# Shaping a nanobody against a sorbitol transporter subunit

The binder covers a surface of mixed character on PTS glucitol/sorbitol transporter subunit IIA, from an unclassified Ligilactobacillus. Helices and strands supply largely hydrophobic side chains, while loops add charged and polar ones. The binder is a 118-residue nanobody with three recognition loops, CDR1 to CDR3. Every structure and change in binding described here is a computational prediction, not a measurement.

Target sequence: MKAVVKEIGSDALQQGDPFLVLFEEDAAPMLRQVAVLQQFIDRTPVTLQAGKQIMIGDQEYTITFIGPVANENLITIGHTVLVFDDVPAEPRHNGIYLTPKRIPRIEPGMTITYGEE

Starting nanobody: QVKLEESGGGLVQAGGSLRLSCAASGRTFSISAMGWFRQTPGKERELVAAITWRRGSTHYADSVKGRFTISRDNAKSTVYLQMNSLKPEDTAVYYCAAYDTFDSKEYWGPGTQVTVSS

This is the structural model for those sequences.
């Protein structure tokens, strides 16, 4: 699965929060300000799991944990929460936890590749 | 796990004002945005105003800009809609909504009727 970043909400990149919320471009208006909007250019289904990779532009991340609804939400509605931090005792249900713990540089026109690299 | 409860609706004359409140309860620590939507019969629900929880960034529908103000009280997990210079076309059921990043779900209140008479 591969997407292009189309829009970055004014609050999508909040200081101190180690995560990004992503939706497709048709997200409800309330969600646009807190999210990165992506448009999928390749919807070939993927099953994400620990050890698989996510690419954000040329920035490589490895999945350390994936929440119980994360694969379904990514595939069906294009919604995910990418977490650049350690896995807590009670992980987010739609979270994809990643290493390294560095918030990516992100801008419109970048690609996001989910799995298979 | 998030419950929303609106108050402050009612009947008001054109040119008047109302203040809506929406209190969130339950798991509120991961709410990232809240907003007000409205619906008239035969139309889809439309966004009226939204506010982000941490920065307080606001967004308004063009039809209400300059007349409505959204605000929040983080300590009370409450969002407000101050509606001034009300018009008959503002008549609708007003719904509070919240987005929770913990379970990635939108939560909705039961709605409150606002009726603006000419």
């Amino acid at each position: 699965m591969k997407a292009v970043v189309k829009e970055i909400g004014s609050d999508a990149l909040q200081q101190g929060d180690p995560f990004l919320v992503l939706f497709e471009e048709d997200a409800a208006p309330m969600l646009r300000q807190v999210a990165v909007l992506q448009q999928f250019i390749d919807r070939t289904p993927v099953t994400l799991q620990a050890g698989k990779q996510i690419m954000i532009g040329d920035q490589e991340y490895t999945i350390t944990f994936i929440g119980p609804v994360a694969n379904e939400n990514l595939i069906t509605i294009g919604h995910t929460v990418l977490v650049f931090d350690d896995v807590p005792a009670e992980p987010r249900h739609n979270g994809i936890y990643l290493t390294p713990k560095r918030i990516p540089r992100i801008e419109p026109g970048m690609t996001i590749t989910y799995g298979e690299e | 796990q998030v419950k929303l409860e609106e108050s402050g609706g009612g009947l008001v004359q054109a040119g008047g004002s109302l203040r809506l409140s929406c209190a969130a309860s339950g798991r509120t620590f991961s709410i990232s945005a809240m907003g007000w939507f409205r619906q008239t019969p035969g139309k889809e629900r439309e966004l009226v105003a939204a506010i982000t929880w941490r920065r307080g960034s606001t967004h308004y529908a063009d039809s209400v800009k300059g007349r409505f103000t959204i605000s929040r009280d983080n300590a009370k997990s409450t969002v407000y809609l101050q509606m001034n210079s009300l018009k008959p076309e503002d008549t609708a059921v007003y719904y509070c909504a919240a987005y929770d990043t913990f379970d990635s779900k939108e939560y909705w209140g039961p709605g409150t009727q606002v009726t603006v008479s000419s």

Numbering runs sequentially along each chain and follows no antibody scheme. Every edit is to the binder, and each variant is built from, and compared with, the best design so far.

## 1. What does p.Thr52Ser do?

The variant is predicted to bind much more tightly and becomes the best design so far. In CDR2, serine keeps threonine's hydrogen bond to target Asp11 but no longer rests against target Gln33 and Val34. Nearby, binder Thr58 gains a backbone hydrogen bond to Gln33, while binder Arg54 loses its salt bridge to target Asp17. Removing a methyl group may let the loop settle more comfortably.

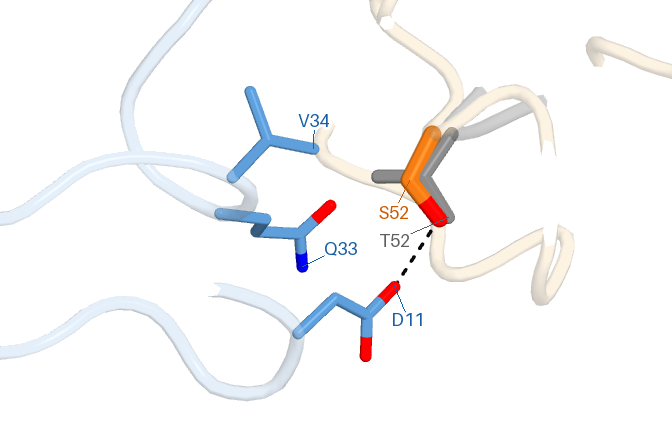
The p.Thr52Ser edit beside target Asp11, Gln33 and Val34, with the old side chain gray, the new one orange and target residues blue. Each close-up shows one of several predicted models, with close polar atoms joined by dashes; a bond that most other predictions lack is treated as absent in the text.

## 2. How do p.Ser52Gly, p.Tyr99Gly and p.Phe102Pro fare together?

They score far below the best design so far, and the complex cannot be modelled reliably. The glycines remove the hydroxyl that bonds to target Asp11 and the CDR3 ring lying against target Val21, Phe23 and Leu31. Proline lacks an amide hydrogen and could disturb CDR3's backbone bond with target His93. Any of these might be responsible.

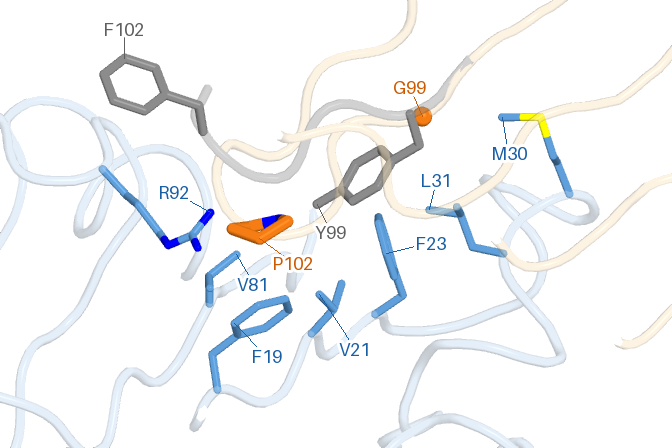
The p.Phe102Pro and p.Tyr99Gly edits laid onto the earlier design's pose, near target Val21, Phe23, Leu31 and Arg92.

## 3. What follows from p.Gly35Ile with p.Phe102Asn?

This pair is computed to be strongly unfavorable, leaving the binding position uncertain. Gly35 in CDR1 only grazes target Met30, and isoleucine may not fit in its place. Asparagine removes the binder ring that lies against target Arg92 and His93. The two effects cannot be separated.

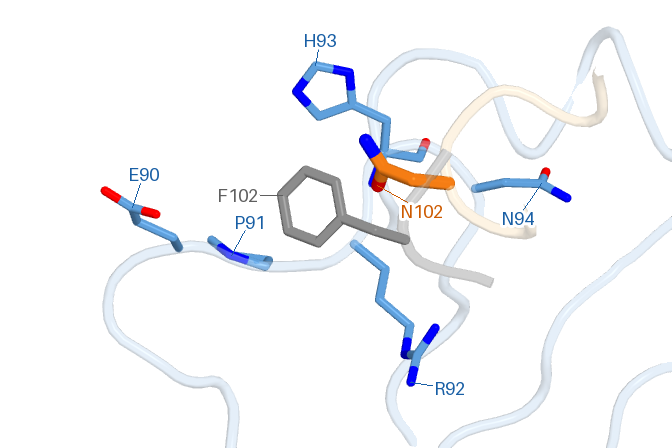
The p.Phe102Asn edit beside the target loop from Glu90 to Asn94.

## 4. What do p.Ala33Leu, p.His59Gln and p.Ala97Val bring?

The variant is expected to be a weaker binder. Binder Leu33 now presses on target Met30 and Val34, Gln59 hydrogen-bonds to target Gln33 and the Met30 backbone, and Val97 keeps alanine's contact with Met30. However, framework Leu47 loses target Pro29. Extra bulk around the helix may shift the binder, so added contacts need not mean a better fit.

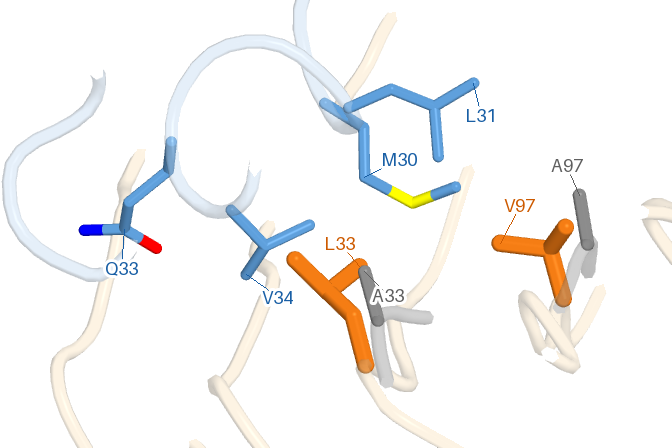
The p.Ala33Leu and p.Ala97Val edits near target Met30, Leu31, Gln33 and Val34.

## 5. What happens with p.Tyr99Ser?

This edit alone underperforms severely in silico, and no dependable complex emerges. Serine keeps a hydroxyl but is too short to cover target Val21, Phe23 and Leu31 as tyrosine does. The ring probably anchors CDR3 on this hydrophobic patch.

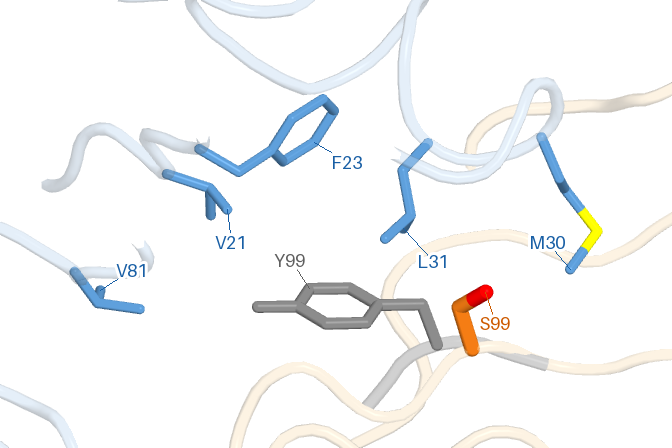
The p.Tyr99Ser edit facing target Val21, Phe23 and Leu31.

## 6. What comes of p.Ser32Leu with p.Arg54Lys?

The pair is computed to be favorable, and both edits are carried forward. Serine in CDR1 hardly reaches the target, whereas leucine settles against target Phe19, Val21 and Val34. In CDR2, lysine trades arginine's contacts with target Gln15 and Gly16 for a salt bridge to Asp17. Burying a greasy surface and pairing opposite charges are both plausible contributions.

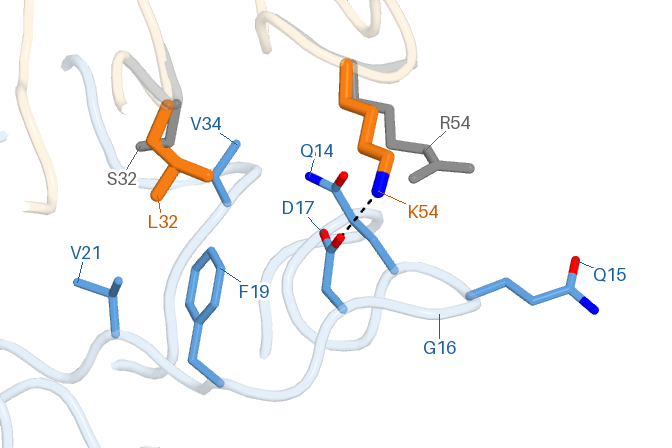
The p.Arg54Lys and p.Ser32Leu edits near target Asp17, Phe19, Val21 and Val34.

## 7. How does p.Asp103Thr compare?

It scores about level with the best design so far and is not kept. Both side chains merely brush target His93, so the negative charge at this CDR3 position appears to matter little.

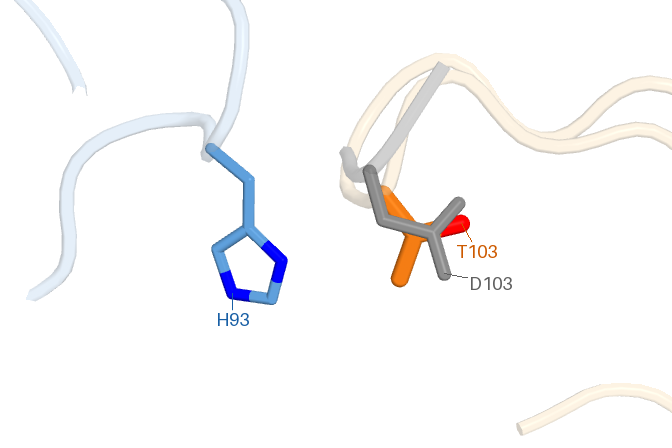
The p.Asp103Thr edit beside target His93.

## 8. What do p.Ser57Glu and p.Tyr99Ser do together?

The variant is predicted to bind far more weakly, with no trustworthy placement on the target. In CDR2, glutamate replaces a hydrogen-bond partner of target Asp11 with a like charge. Losing Tyr99 removes packing on target Val21 and Leu31 and a hydrogen bond to His79. That edit is damaging enough alone in variant 5, so the glutamate's effect remains unknown.

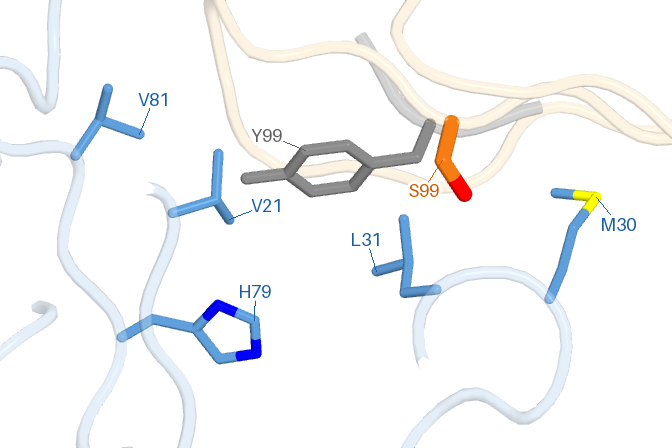
The p.Tyr99Ser edit near target Val21, Leu31 and His79.

## 9. What is the effect of p.Leu32Thr?

A weaker binder is expected. The shorter, more polar threonine loses target Val21 and only skims Phe19 and Val34. Binder Phe102 also slips off target Glu90. This lone edit suggests that leucine's hydrophobic reach contributes to the gain in variant 6.

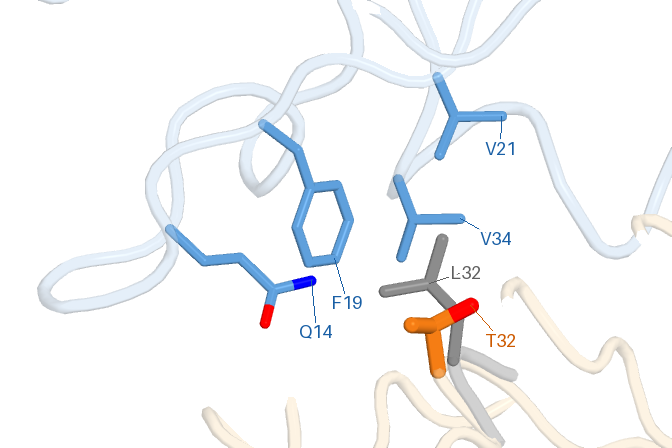
The p.Leu32Thr edit facing target Phe19, Val21 and Val34.

## 10. How do p.Leu32Gln, p.Lys54Arg and p.Asp103Leu combine?

Together they score far below the best design so far. Binder Gln32 keeps target Phe19 but loses Val21 and Val34. Arginine preserves the salt bridge to target Asp17, and Leu103 gains contact with target His93. A polar amide on the hydrophobic patch is a plausible cause, though it is not tested alone.

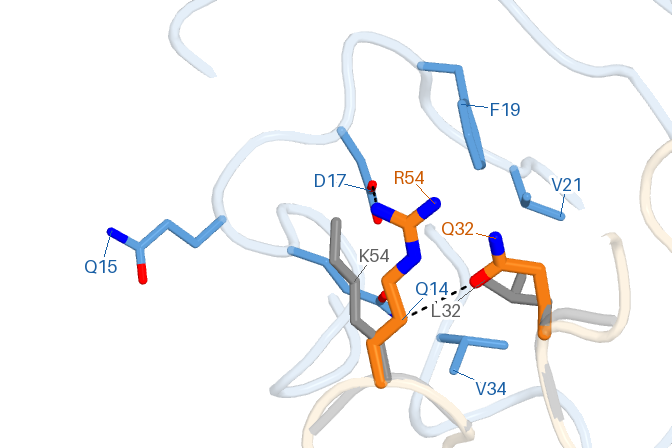
The p.Leu32Gln and p.Lys54Arg edits near target Asp17, Phe19, Val21 and Val34.

## 11. What does p.Tyr99Val change?

The edit is computed to be highly unfavorable. Valine touches target Met30 and Leu31, but gives up Val21 and the hydrogen bond to His79. Binder Thr58 also loses its bond to target Gln33. Hydrophobic character alone seems insufficient here without tyrosine's length, flat ring or hydroxyl.

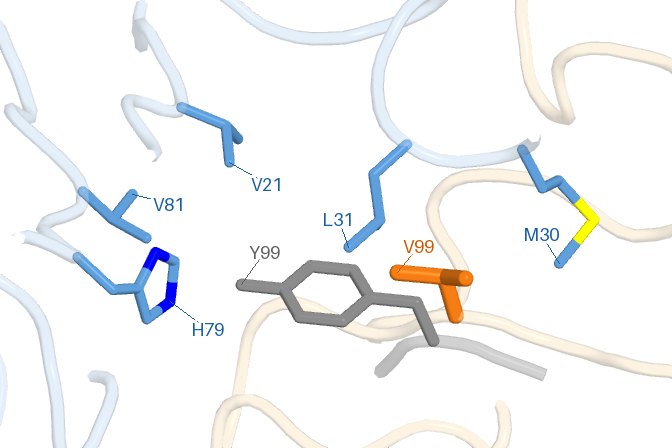
The p.Tyr99Val edit among target Val21, Met30, Leu31 and His79.

## 12. How does p.Ala50Val fare?

It underperforms in silico. Like alanine, valine at this CDR2 position sits against target Met30, but binder Leu47 loses its own contact with that methionine. The space around Met30 seems too snug for a branched side chain here.

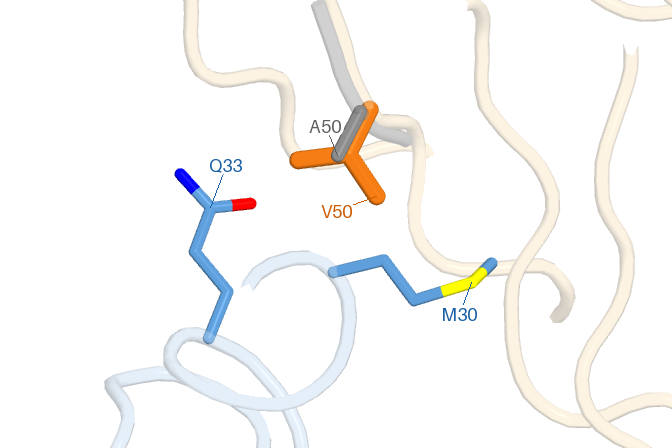
The p.Ala50Val edit beside target Met30 and Gln33.

## 13. What results from p.His59Ser, p.Asp103Thr and p.Glu106Ile?

This combination outperforms the best design so far in silico, and all three edits are kept. The contacts hardly change and do not explain the gain: Ser59 still meets target Gln33, Thr103 grazes target His93, and Ile106 in CDR3 lies against target Met30. Isoleucine may suit methionine better than charged glutamate does, but that is untested alone. The threonine makes no clear difference by itself in variant 7.

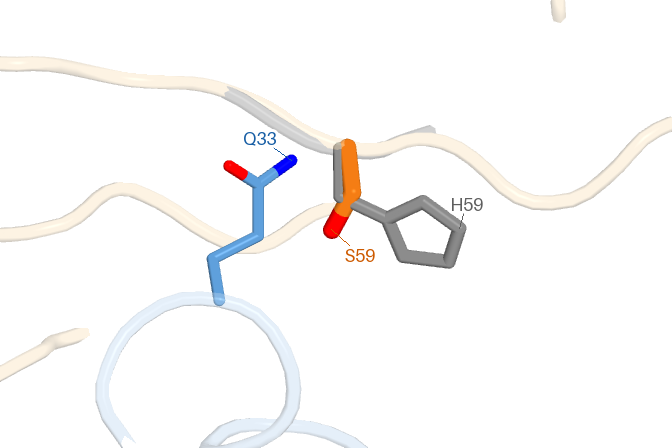
The p.His59Ser edit beside target Gln33.

## 14. What about p.Leu32Ile, p.Trp53Arg and p.Ser59His?

Predicted binding is essentially unchanged, and the edits are not retained. Isoleucine holds target Phe19 and Val34 but loses Val21. Neither side chain at CDR2 position 53 engages the target consistently, and His59 has only glancing contacts with the target helix. Binder Lys54 loses its salt bridge to target Asp17, so that bridge may be dispensable, unless other changes compensate.

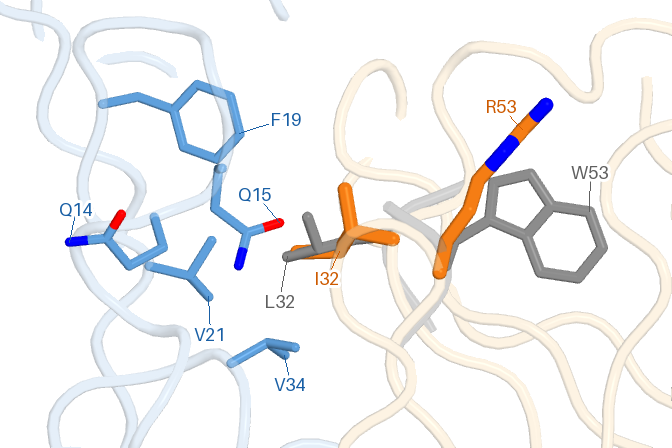
The p.Leu32Ile and p.Trp53Arg edits with target Gln14, Gln15, Phe19, Val21 and Val34.

## 15. What does p.Ser104Thr do?

The variant is predicted to bind more weakly. Threonine in CDR3 keeps serine's contact with target Asn94 and adds one with His79. These contacts do not account for the decline, although the extra methyl group might crowd the site.

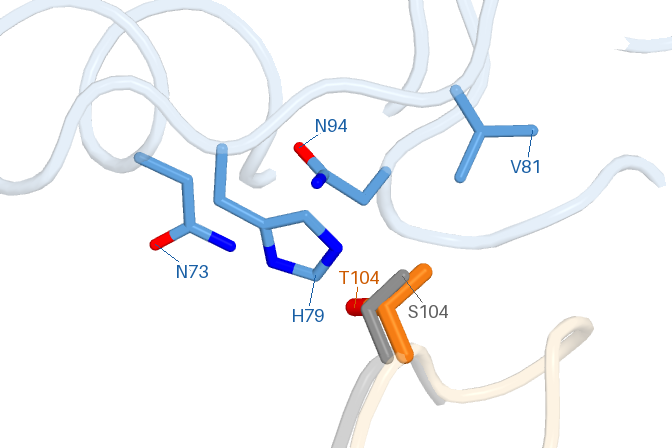
The p.Ser104Thr edit near target His79 and Asn94.

## 16. How do p.Leu32Phe, p.Met34Trp and p.Phe102Gln compare?

They are expected to make a much weaker binder. Binder Phe32 touches the same target residues as leucine, and Trp34 in CDR1, like methionine, scarcely meets target Met30. Gln102 loses target Glu90 but keeps Arg92 and His93 and adds a backbone bond with Asn94. The contacts give no clear explanation; crowding within CDR1 and loss of the CDR3 ring are both possible.

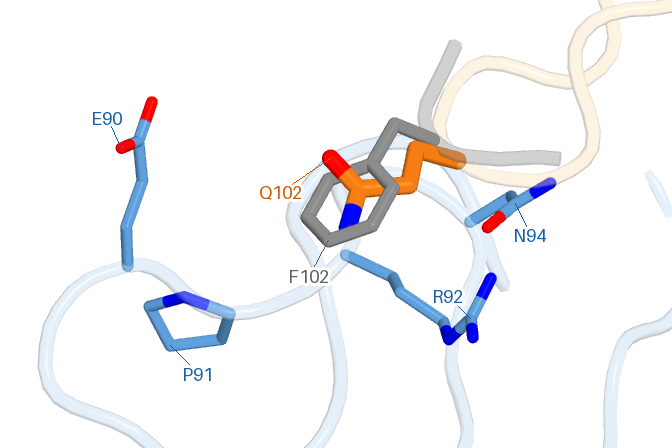
The p.Phe102Gln edit beside target Glu90, Pro91, Arg92 and Asn94.

## 17. What follows from p.Ala50Trp with p.Phe102Asp?

The pair scores far below the best design so far. Tryptophan adds a hydrogen bond to the target Met30 backbone, yet binder Leu47, Thr58 and Ala97 all lose contacts with that helix, as though pushed away. Aspartate bonds to the target His93 backbone but gives up phenylalanine's packing on Glu90 and Arg92. Either edit could be costly.

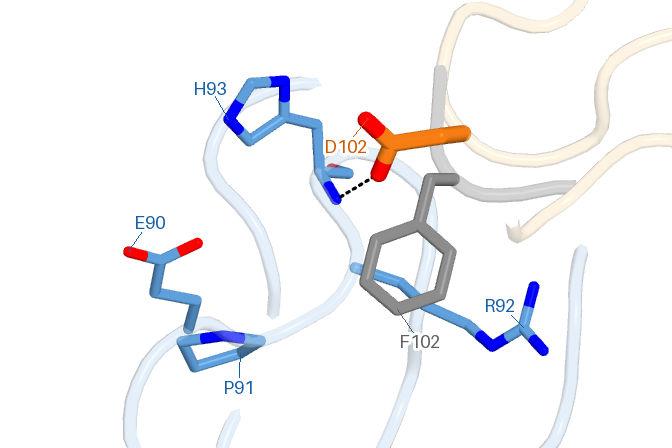
The p.Phe102Asp edit near target Glu90, Arg92 and His93.

## 18. What do p.Tyr99Ile and p.Ser104Thr do together?

The variant underperforms by a wide margin in silico. Isoleucine reaches target Met30 and Leu31 but loses Val21, Phe23 and His79, much as valine falls short in variant 11. Thr104 makes only faint contacts, and binder Phe102 loses its backbone bond with target His93. Since threonine is already computed to be unfavorable alone, both edits may contribute.

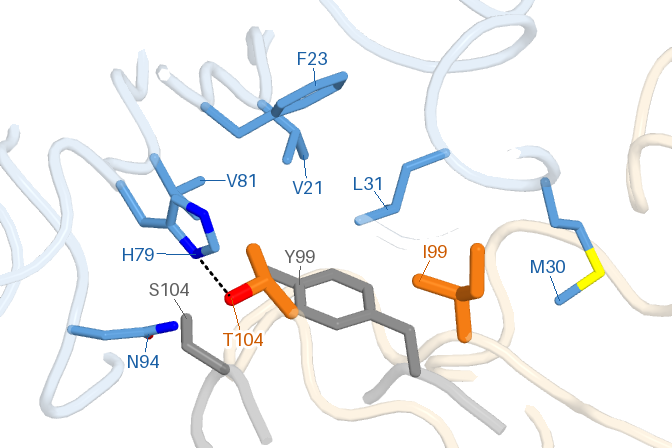
The p.Tyr99Ile and p.Ser104Thr edits near target Val21, Phe23, Leu31, His79 and Asn94.

## The best design overall

Variant 13 is the best design, carrying p.Ser32Leu, p.Thr52Ser, p.Arg54Lys, p.His59Ser, p.Asp103Thr and p.Glu106Ile. It is predicted to bind much more tightly than the starting nanobody, and its interface is modelled with confidence.

Its sequence: QVKLEESGGGLVQAGGSLRLSCAASGRTFSILAMGWFRQTPGKERELVAAISWKRGSTSYADSVKGRFTISRDNAKSTVYLQMNSLKPEDTAVYYCAAYDTFTSKIYWGPGTQVTVSS

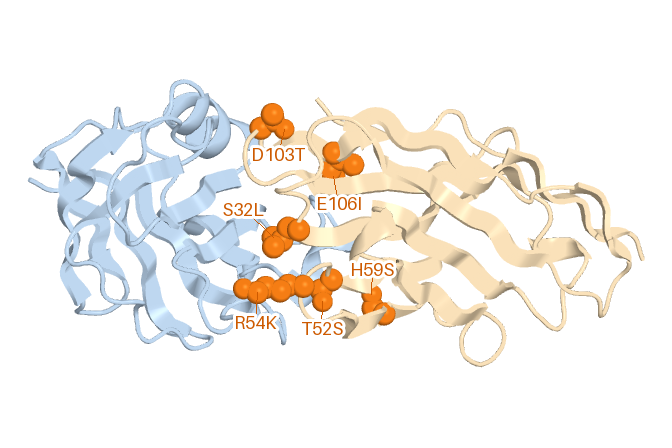
The whole final complex, with the target pale blue, the binder pale orange and side chains that differ from the start shown as orange spheres.

## What this target wants from a binder

The predictions favor thorough coverage of the target's hydrophobic patch. Binder Tyr99 spans target Val21, Phe23 and Leu31 while hydrogen-bonding to His79, and neither serine nor valine can stand in for it. Binder position 32 favors an aliphatic side chain, preferably leucine, against target Phe19, Val21 and Val34.

Around target Met30, the predictions favor a close hydrophobic lining of binder Phe37, Leu47, Ala50, Ala97 and Ile106, with position 50 kept small. At the polar edge, binder Ser52 and Ser57 offer compact hydroxyls to target Asp11, while Lys54 pairs with Asp17, perhaps less critically.

Along the target loop from Glu90 to Asn94, the favored design keeps binder Thr101, Phe102 and Ser104. Every variant replacing Phe102 scores far lower, although each carries other edits too.

The predictions argue against shrinking Tyr99, making position 32 polar, and adding bulk at positions 50, 52 or 104. A new contact or hydrogen bond is no guarantee of tighter predicted binding, especially when neighboring residues lose theirs.